Designing a minibinder for a clostridial RNA phosphodiesterase

The target is an RNA 2',3'-cyclic phosphodiesterase from Clostridia. The site spans strands and loops rich in arginine, with histidines and aromatic side chains among them. The binder is a helical protein of 64 residues.

Target sequence: MLNETRSFIAVLLPSELKRDIYQFTAPLRQSPLSIKWVEEENYHLTMKFLGSCSAIEINKASNFLRDLTAERKPFKLQCGEVMVFPNWHRPRVISLSLTGDTEILKNLWYEIEIGLASKGFPEEKRKRFNPHITLGRLRSENSELRKMIEGKACPVTGKNILVWDIRLMASKLTPQGPQYTTIESFSFRKTL

Starting binder: MDVLERFLRRLMPRASEATLRRYAEFIRRLFPGMDDEDIVFFLSQNSPSEYDEDFELAAESEQQ

The predicted pose of the binder on its target:
């Protein structure tokens, strides 16, 4: 068989926060908006998409991540505000931004990029990192999204995300959408 | 293949070049004003697997 696994590196969210995010989107899910929503269990923060990986590539990524995380400490983020991409006039993706220890997160992202590039993985050369939690995407033009979101309080803004590990994840396409599973978890160094 | 098609190959390793071209054209229409490298970065950070169904629909709509 083909031993390739579609893989990515992520920070996972606590189940309670994922539930809170889902509840925030519930009124929007019932509206006439044509949005394909990310499933509650699938909310996450992507650090790096690896693509279709062989077992050898997965082992290389795992070894690198294990070494990387052994020397780093946990840090804290918070949910930010609702954001859209590319802009509010023609939104295609709805997401939550992140605040908190974002300079630490960016440094971690950068070290993952350069470290995996040295192991033969494709690298992002533009040095841009805009961390998001993707909530959903629009399949067609929609002019109502801004009206429905703008001016509403976002109840998850400010909720904490303790980042104490990162995950190497597998993605499988199913008839119900992508299914994400953890290949391996890499914990940061415990505080003394 | 161009940079976007190469990225999509990493997502869909068995797709034909014609299919990858169709997927790339579909994705470009979603993000007007972005160059291919910006699109690749965005997808890599925003759950590219969520687009699998839409890619299949786009490929099929061109078959006549």
């Amino acid at each position: 068989m083909l031993n390739e696994t579609r893989s990515f590196i992520a920070v996972l969210l606590p189940s309670e926060l994922k539930r809170d995010i889902y509840q925030f989107t519930a009124p929007l899910r019932q509206s006439p908006l044509s949005i394909k929503w990310v499933e509650e269990e699938n909310y996450h923060l992507t650090m790096k998409f690896l693509g279709s990986c062989s077992a050898i590539e997965i082992n290389k990524a795992s070894n690198f991540l294990r070494d990387l995380t052994a020397e780093r400490k946990p840090f804290k983020l918070q949910c930010g505000e609702v954001m859209v991409f590319p802009n509010w006039h023609r939104p295609r993706v709805i997401s939550l931004s992140l605040t908190g220890d974002t300079e630490i997160l960016k440094n971690l992202w950068y070290e993952i990029e350069i470290g995996l590039a040295s192991k033969g993985f494709p690298e992002e050369k533009r040095k841009r990192f805009n961390p998001h939690i993707t909530l959903g995407r629009l399949r067609s033009e929609n002019s109502e999204l801004r009206k429905m979101i703008e001016g509403k309080a976002c109840p998850v803004t400010g909720k904490n995300i303790l980042v104490w590990d990162i995950r190497l994840m597998a993605s499988k396409l199913t008839p119900q959408g992508p299914q994400y599973t953890t290949i391996e978890s890499f914990s940061f160094r415990k505080t003394l | 293949m161009d940079v976007l098609e190469r990225f999509l190959r990493r997502l869909m390793p068995r797709a034909s070049e014609a299919t990858l071209r169709r997927y790339a054209e579909f994705i470009r229409r979603l993000f007007p004003g972005m160059d291919d490298e910006d699109i690749v970065f965005f997808l890599s950070q925003n759950s590219p697997s969520e687009y699998d169904e839409d890619f299949e629909l786009a490929a099929e709509s061109e078959q006549q």

All structures and binding changes here are computed predictions, not measurements. Each trial mutates the parent sequence, meaning the best design so far, and is compared with it. Residues belong to the binder unless marked as the target's.

1. Q: True or false: Arg10→Gln + Pro32→Lys strengthens predicted binding.
A: False; predicted binding gets much weaker. In the parent, Arg10 hydrogen-bonds to the backbone of target Phe49 and rests against target Pro122, while Pro32 only grazes target Arg90. The variant cannot be placed reliably, so its contacts offer no explanation.

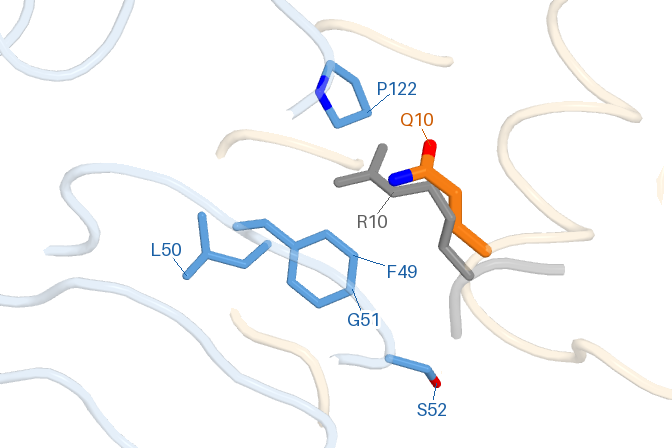
Arg10→Gln near target Phe49, Ser52 and Pro122, with the old side chain gray, the new one orange and the target's residues blue. Each close-up shows one of several predicted models, with close polar atoms joined by dashes; some don't hold up in repeat predictions, and the text doesn't count them.

2. Q: Could you tell me whether Asp38→Asn + Gln45→Arg + Ser47→Leu + Tyr51→Phe improves predicted affinity?
A: No, predicted affinity drops sharply, and no dependable arrangement emerges. The parent's Asp38 forms a salt bridge with target Arg126. Removing an acid while adding an arginine may suit this positive surface poorly.

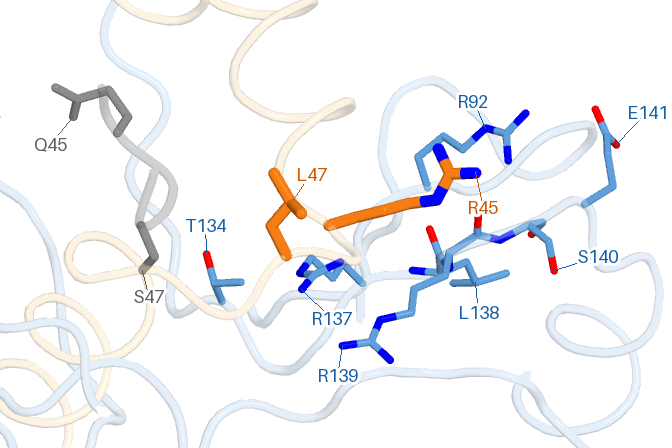
Gln45→Arg + Ser47→Leu, overlaid on the parent's pose, near target Arg92, Thr134 and Arg137.

3. Q: Plainly, does Ser49→Asp + Glu50→Leu help or harm modelled binding?
A: It helps, and both mutations carry forward. Asp49 turns serine's hydrogen bond with target Arg6 into a salt bridge and bonds to target Tyr180, formerly Glu50's partner. Leu50 lies against target Lys36, Val38 and Arg137. Charge and nonpolar bulk both seem better placed.

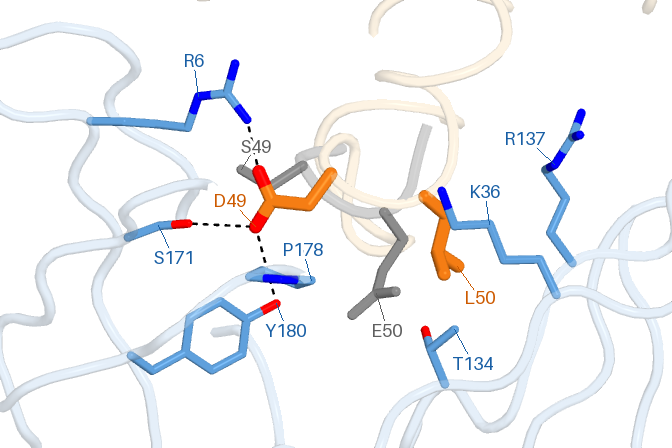
Ser49→Asp + Glu50→Leu with target Arg6, Lys36, Arg137 and Tyr180.

4. Q: Would Arg10→Lys + Pro48→Asp make the binder better?
A: Probably not; the prediction looks worse. Lys10 lacks arginine's bond to the backbone of target Phe49. Asp48 trades proline's contact with that residue for hydrogen bonds to target His44 and Thr46. The binder shifts, and Asp49 loses its salt bridge with target Arg6.

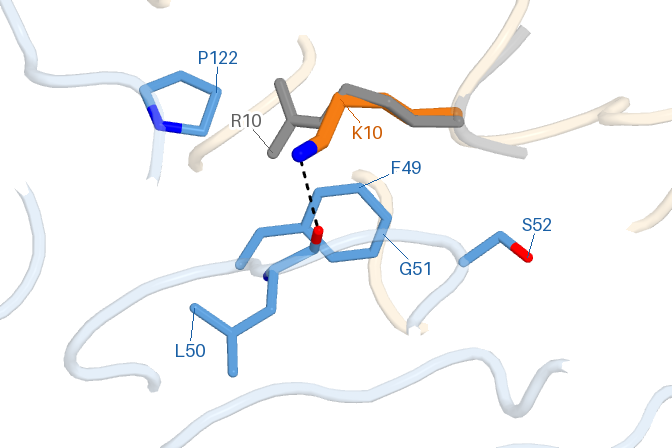
Arg10→Lys beside target Phe49, Gly51 and Ser52.

5. Q: Is Glu37→Gln + Ser44→Gly better, worse or the same as the parent sequence?
A: Better in predicted binding, so it becomes the parent. Gln37 holds target Arg126 with a hydrogen bond instead of a salt bridge. Gly44 only brushes target Phe49, where serine packed. Losing that side chain may let the helix settle, since Phe41 now reaches target Trp109 and Gln45 bonds to the backbone of target Met47.

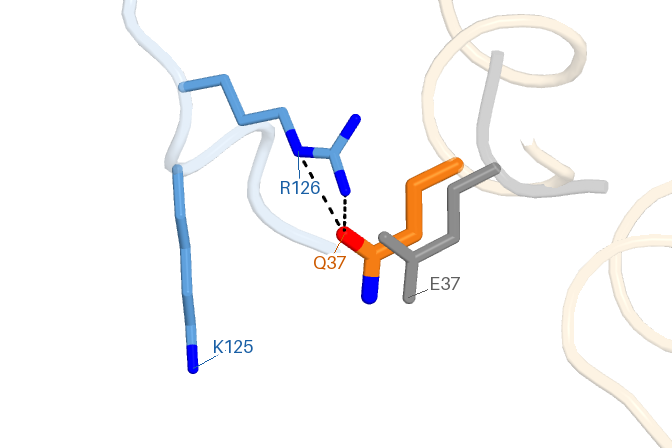
Glu37→Gln beside target Lys125 and Arg126.

6. Q: Is computed binding worse or better with Pro48→Leu + Asp49→Trp?
A: Far worse. Leu48 still meets target Phe49, but Trp49 gives up aspartate's hydrogen bond to target Tyr180 and hardly engages the surface. A large neutral ring seems a poor substitute for a small hydrogen-bond acceptor.

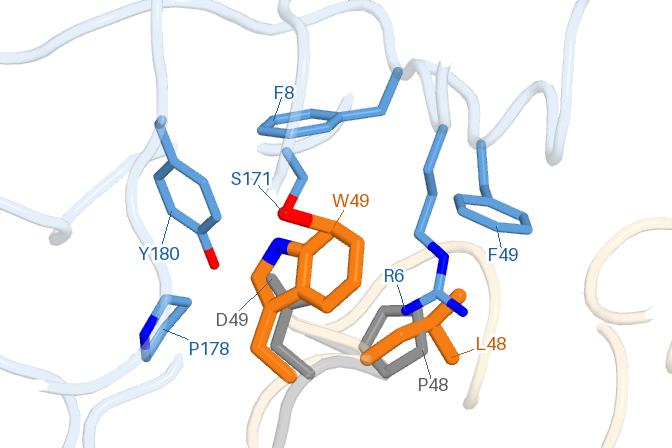
Pro48→Leu + Asp49→Trp with target Phe49, Pro178 and Tyr180.

7. Q: True or false: Met34→Lys + Asp35→Ser + Gln45→Asn strengthens predicted binding.
A: False; it is predicted to weaken greatly, and the binder's placement becomes uncertain. The parent's Asp35 pairs with target Arg126, and Gln45 bonds to the backbone of target Met47. The more positive net charge is one possible cause.

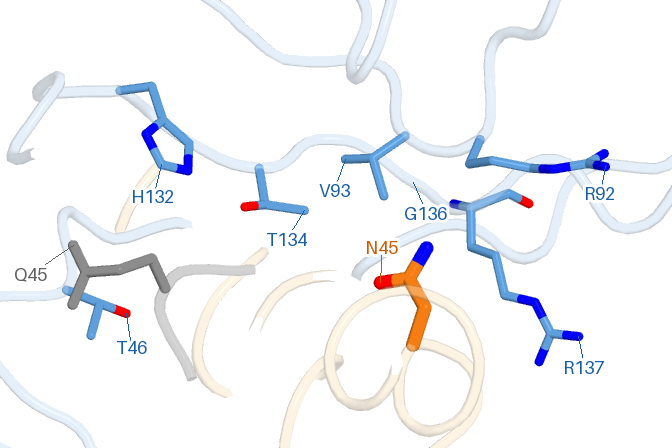
Gln45→Asn, overlaid on the parent's pose, near target Thr46, His132 and Thr134.

8. Q: Could you tell me whether Gln45→Arg + Asp49→Met + Leu50→Ile + Tyr51→Leu improves expected affinity?
A: No, expected affinity falls steeply, with no trustworthy complex to inspect. The mutations remove the acid that bonds to target Tyr180, alter the side chains lying on target Arg137 and add positive charge. Their effects cannot be separated.

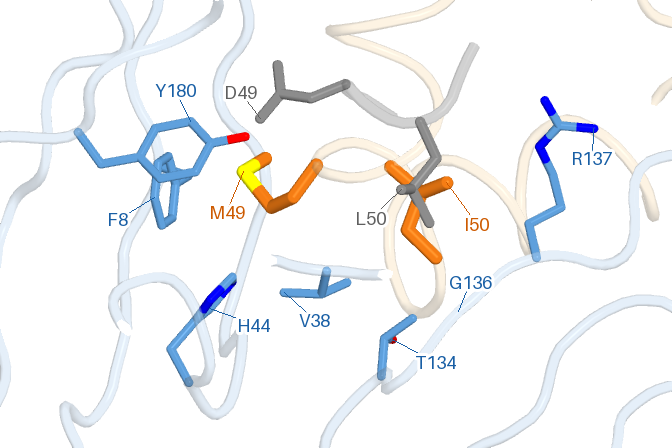
Asp49→Met + Leu50→Ile with target Val38, Arg137 and Tyr180.

9. Q: Does Asp35→Thr + Phe42→Tyr + Phe55→Met + Glu56→Gln help or harm modelled binding?
A: It harms it badly, leaving the pose unresolved. Phe55 and Glu56 have little target contact in the parent. Likelier causes are losing Asp35's salt bridge with target Arg126, or adding a hydroxyl where Phe42 meets nonpolar target Phe85 and Val93.

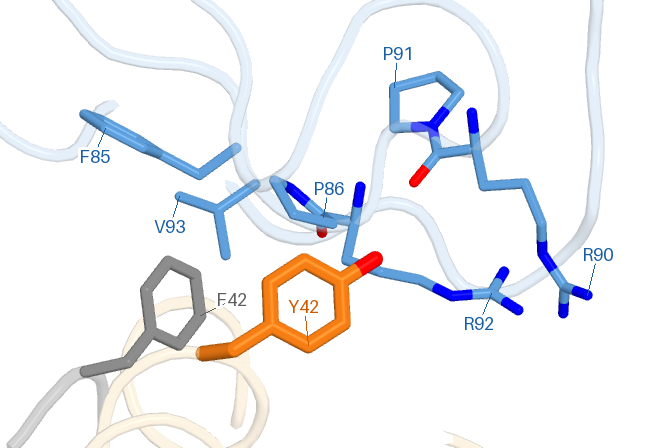
Phe42→Tyr, overlaid on the parent's pose, near target Phe85 and Val93.

10. Q: Would Leu30→Glu + Gln45→Asn + Ala58→Leu make the binder better?
A: Probably, yes; the prediction improves, and all three are kept. Glu30 retains the backbone bond to target Arg92 and adds salt bridges with target Arg92 and Arg137. That is a plausible source of the gain, since Asn45 loses glutamine's contacts with target Met47 and Phe129, and Leu58 has no lasting partner on the target.

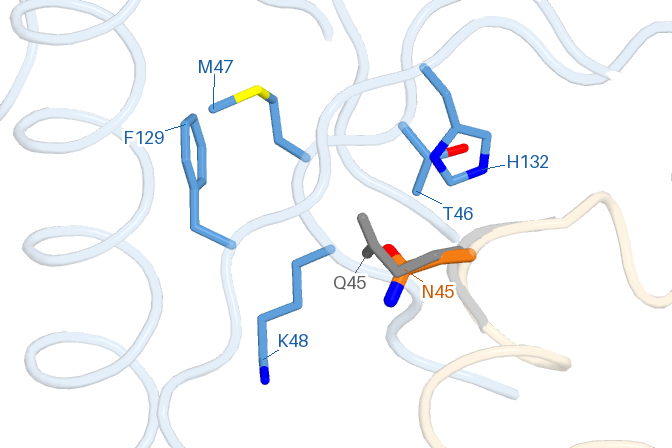
Gln45→Asn among target Met47, Phe129 and His132.

11. Q: Is Asn45→Leu + Ser47→Trp + Glu53→Arg better, worse or the same as the parent sequence?
A: Much worse in predicted binding. Leu45 nestles against target Phe129 and His132, and Trp47 reaches target Phe49, but reversing Glu53's charge breaks its salt bridge with target Arg139. The added packing apparently fails to compensate.

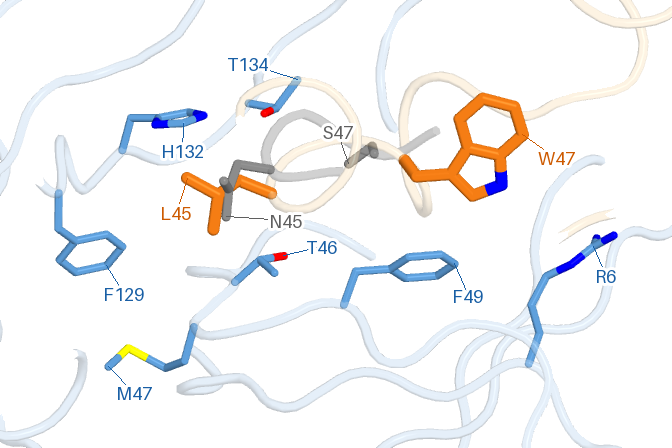
Asn45→Leu + Ser47→Trp with target Phe49, Phe129 and His132.

12. Q: Is computed binding worse or better with Phe31→Tyr + Asp52→Ala?
A: Far worse. Tyr31 stays on target Arg92 but leaves target Phe85. Ala52 still touches target Leu173 but cannot pair with target Arg6 as aspartate does. Either loss could matter.

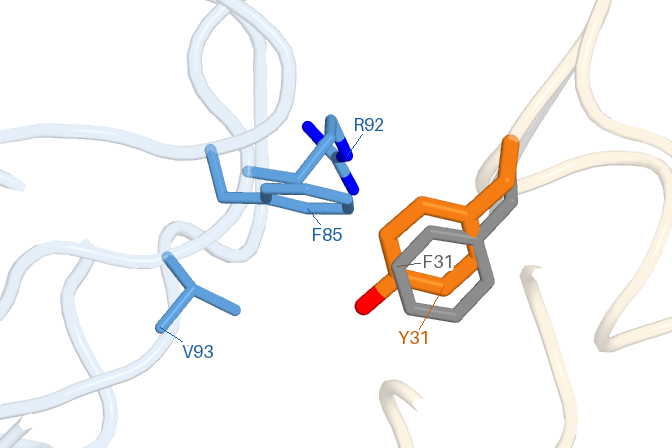
Phe31→Tyr beside target Phe85, Arg92 and Val93.

13. Q: True or false: Asp38→Ile + Phe42→Leu + Pro48→Leu + Asp52→Glu strengthens predicted binding.
A: False; predicted binding is far weaker. Leu42, Leu48 and Glu52 keep their predecessors' partners, whereas Ile38 forfeits salt bridges with target Arg126 and Arg128. The missing acid is the most visible suspect.

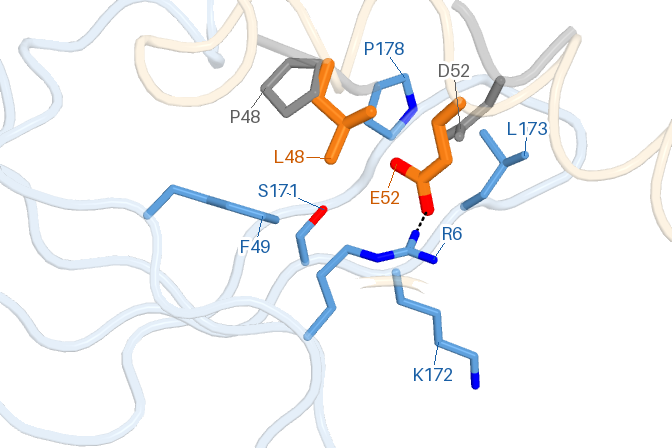
Pro48→Leu + Asp52→Glu with target Arg6, Phe49 and Leu173.

14. Q: Could you tell me whether Glu30→Asp + Met34→Ile improves predicted affinity?
A: No, predicted affinity drops heavily. The shorter Asp30 keeps the salt bridges but loses the backbone bond to target Arg92, while Ile34 contacts target Pro86 instead of target Phe85. Leu50 also leaves target Lys36 and Val38. Reach and shape may matter alongside charge.

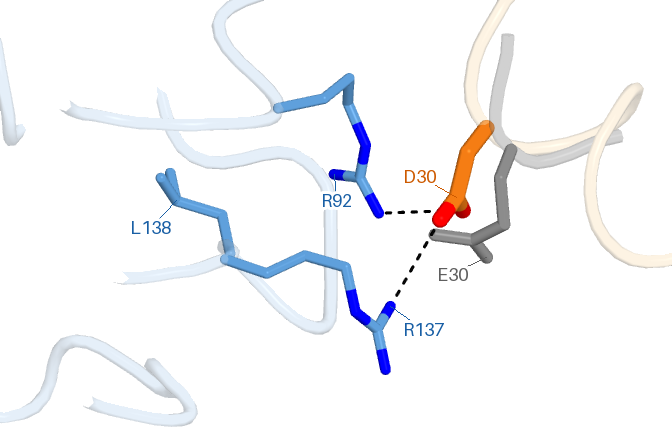
Glu30→Asp beside target Arg92 and Arg137.

15. Q: Does Glu30→Asp + Met34→Tyr + Gln37→Glu + Asp38→Trp help or harm modelled binding?
A: It harms it greatly. Asp30 stays paired with target Arg92 and Arg137, and Glu37 gains a salt bridge with target Arg126. However, Tyr34 moves off target Phe85, and Trp38 replaces aspartate's salt bridges with packing against target Pro86 and Arg128, probably a poor exchange.

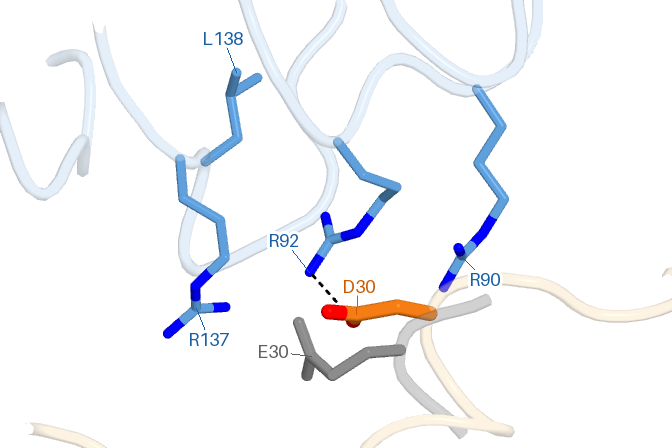
Glu30→Asp with target Arg90, Arg92 and Arg137.

16. Q: Would Leu11→Arg + Gln37→Glu + Phe41→Ser + Asn46→Ser make the binder better?
A: Probably, yes; predicted binding improves, and the mutations are kept. Ser41 swaps ring packing for a hydrogen bond to the backbone of target Arg128. Ser46 keeps a bond to target His132, which Phe42 now also reaches. Smaller side chains may allow a closer fit, offsetting the like charges of Arg11 near target Arg6 and Glu37 near target Glu124.

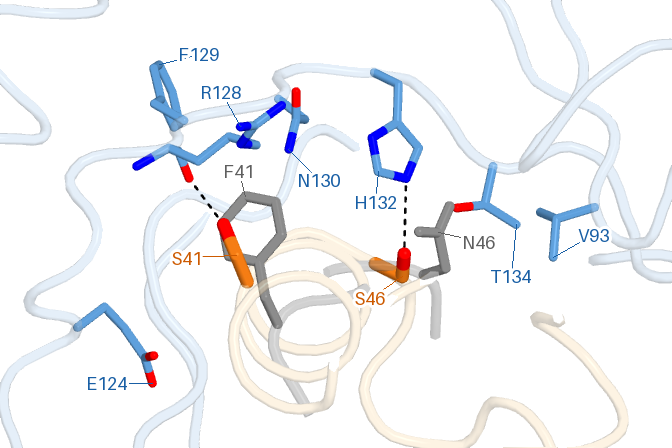
Phe41→Ser + Asn46→Ser with target Arg128, His132 and Thr134.

The best design comes from trial 16 and is predicted to bind far better than the start. With Glu37 restored, it carries Leu11→Arg + Leu30→Glu + Phe41→Ser + Ser44→Gly + Gln45→Asn + Asn46→Ser + Ser49→Asp + Glu50→Leu + Ala58→Leu.

Final binder: MDVLERFLRRRMPRASEATLRRYAEFIRREFPGMDDEDIVSFLGNSSPDLYDEDFELLAESEQQ

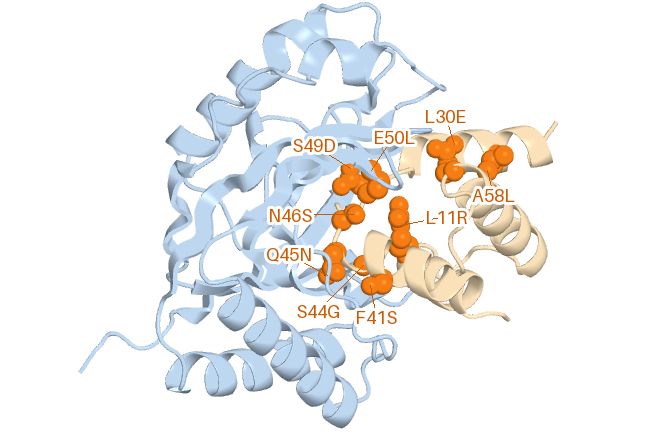
The final complex, with the target pale blue, the binder pale orange and side chains that differ from the start as orange spheres.

What does this target want? No mutation is tested alone, so each preference is an inference. The predictions favor acids facing its arginines: Glu30 at target Arg92, Asp38 at target Arg128, Asp52 at target Arg6, Glu53 at target Arg139 and Asp54 at target Arg137. Asp49 supplies a compact acceptor for target Tyr180.

They also favor nonpolar packing from Phe31, Met34 and Phe42 around target Phe85, from Phe7 and Pro48 on target Phe49, and from Leu50 and Tyr51 along target Arg137. Small or polar residues suit positions 41, 44, 45 and 46, which hydrogen-bond to the target's backbone.

The predictions disfavor variants that remove the acids at 35, 38, 49, 52 or 53, shorten Glu30, replace Arg10, Met34 or Pro48, or put tyrosine at 31 or 42. Extra positive charge usually accompanies a loss, though Arg11 shows it can be tolerated.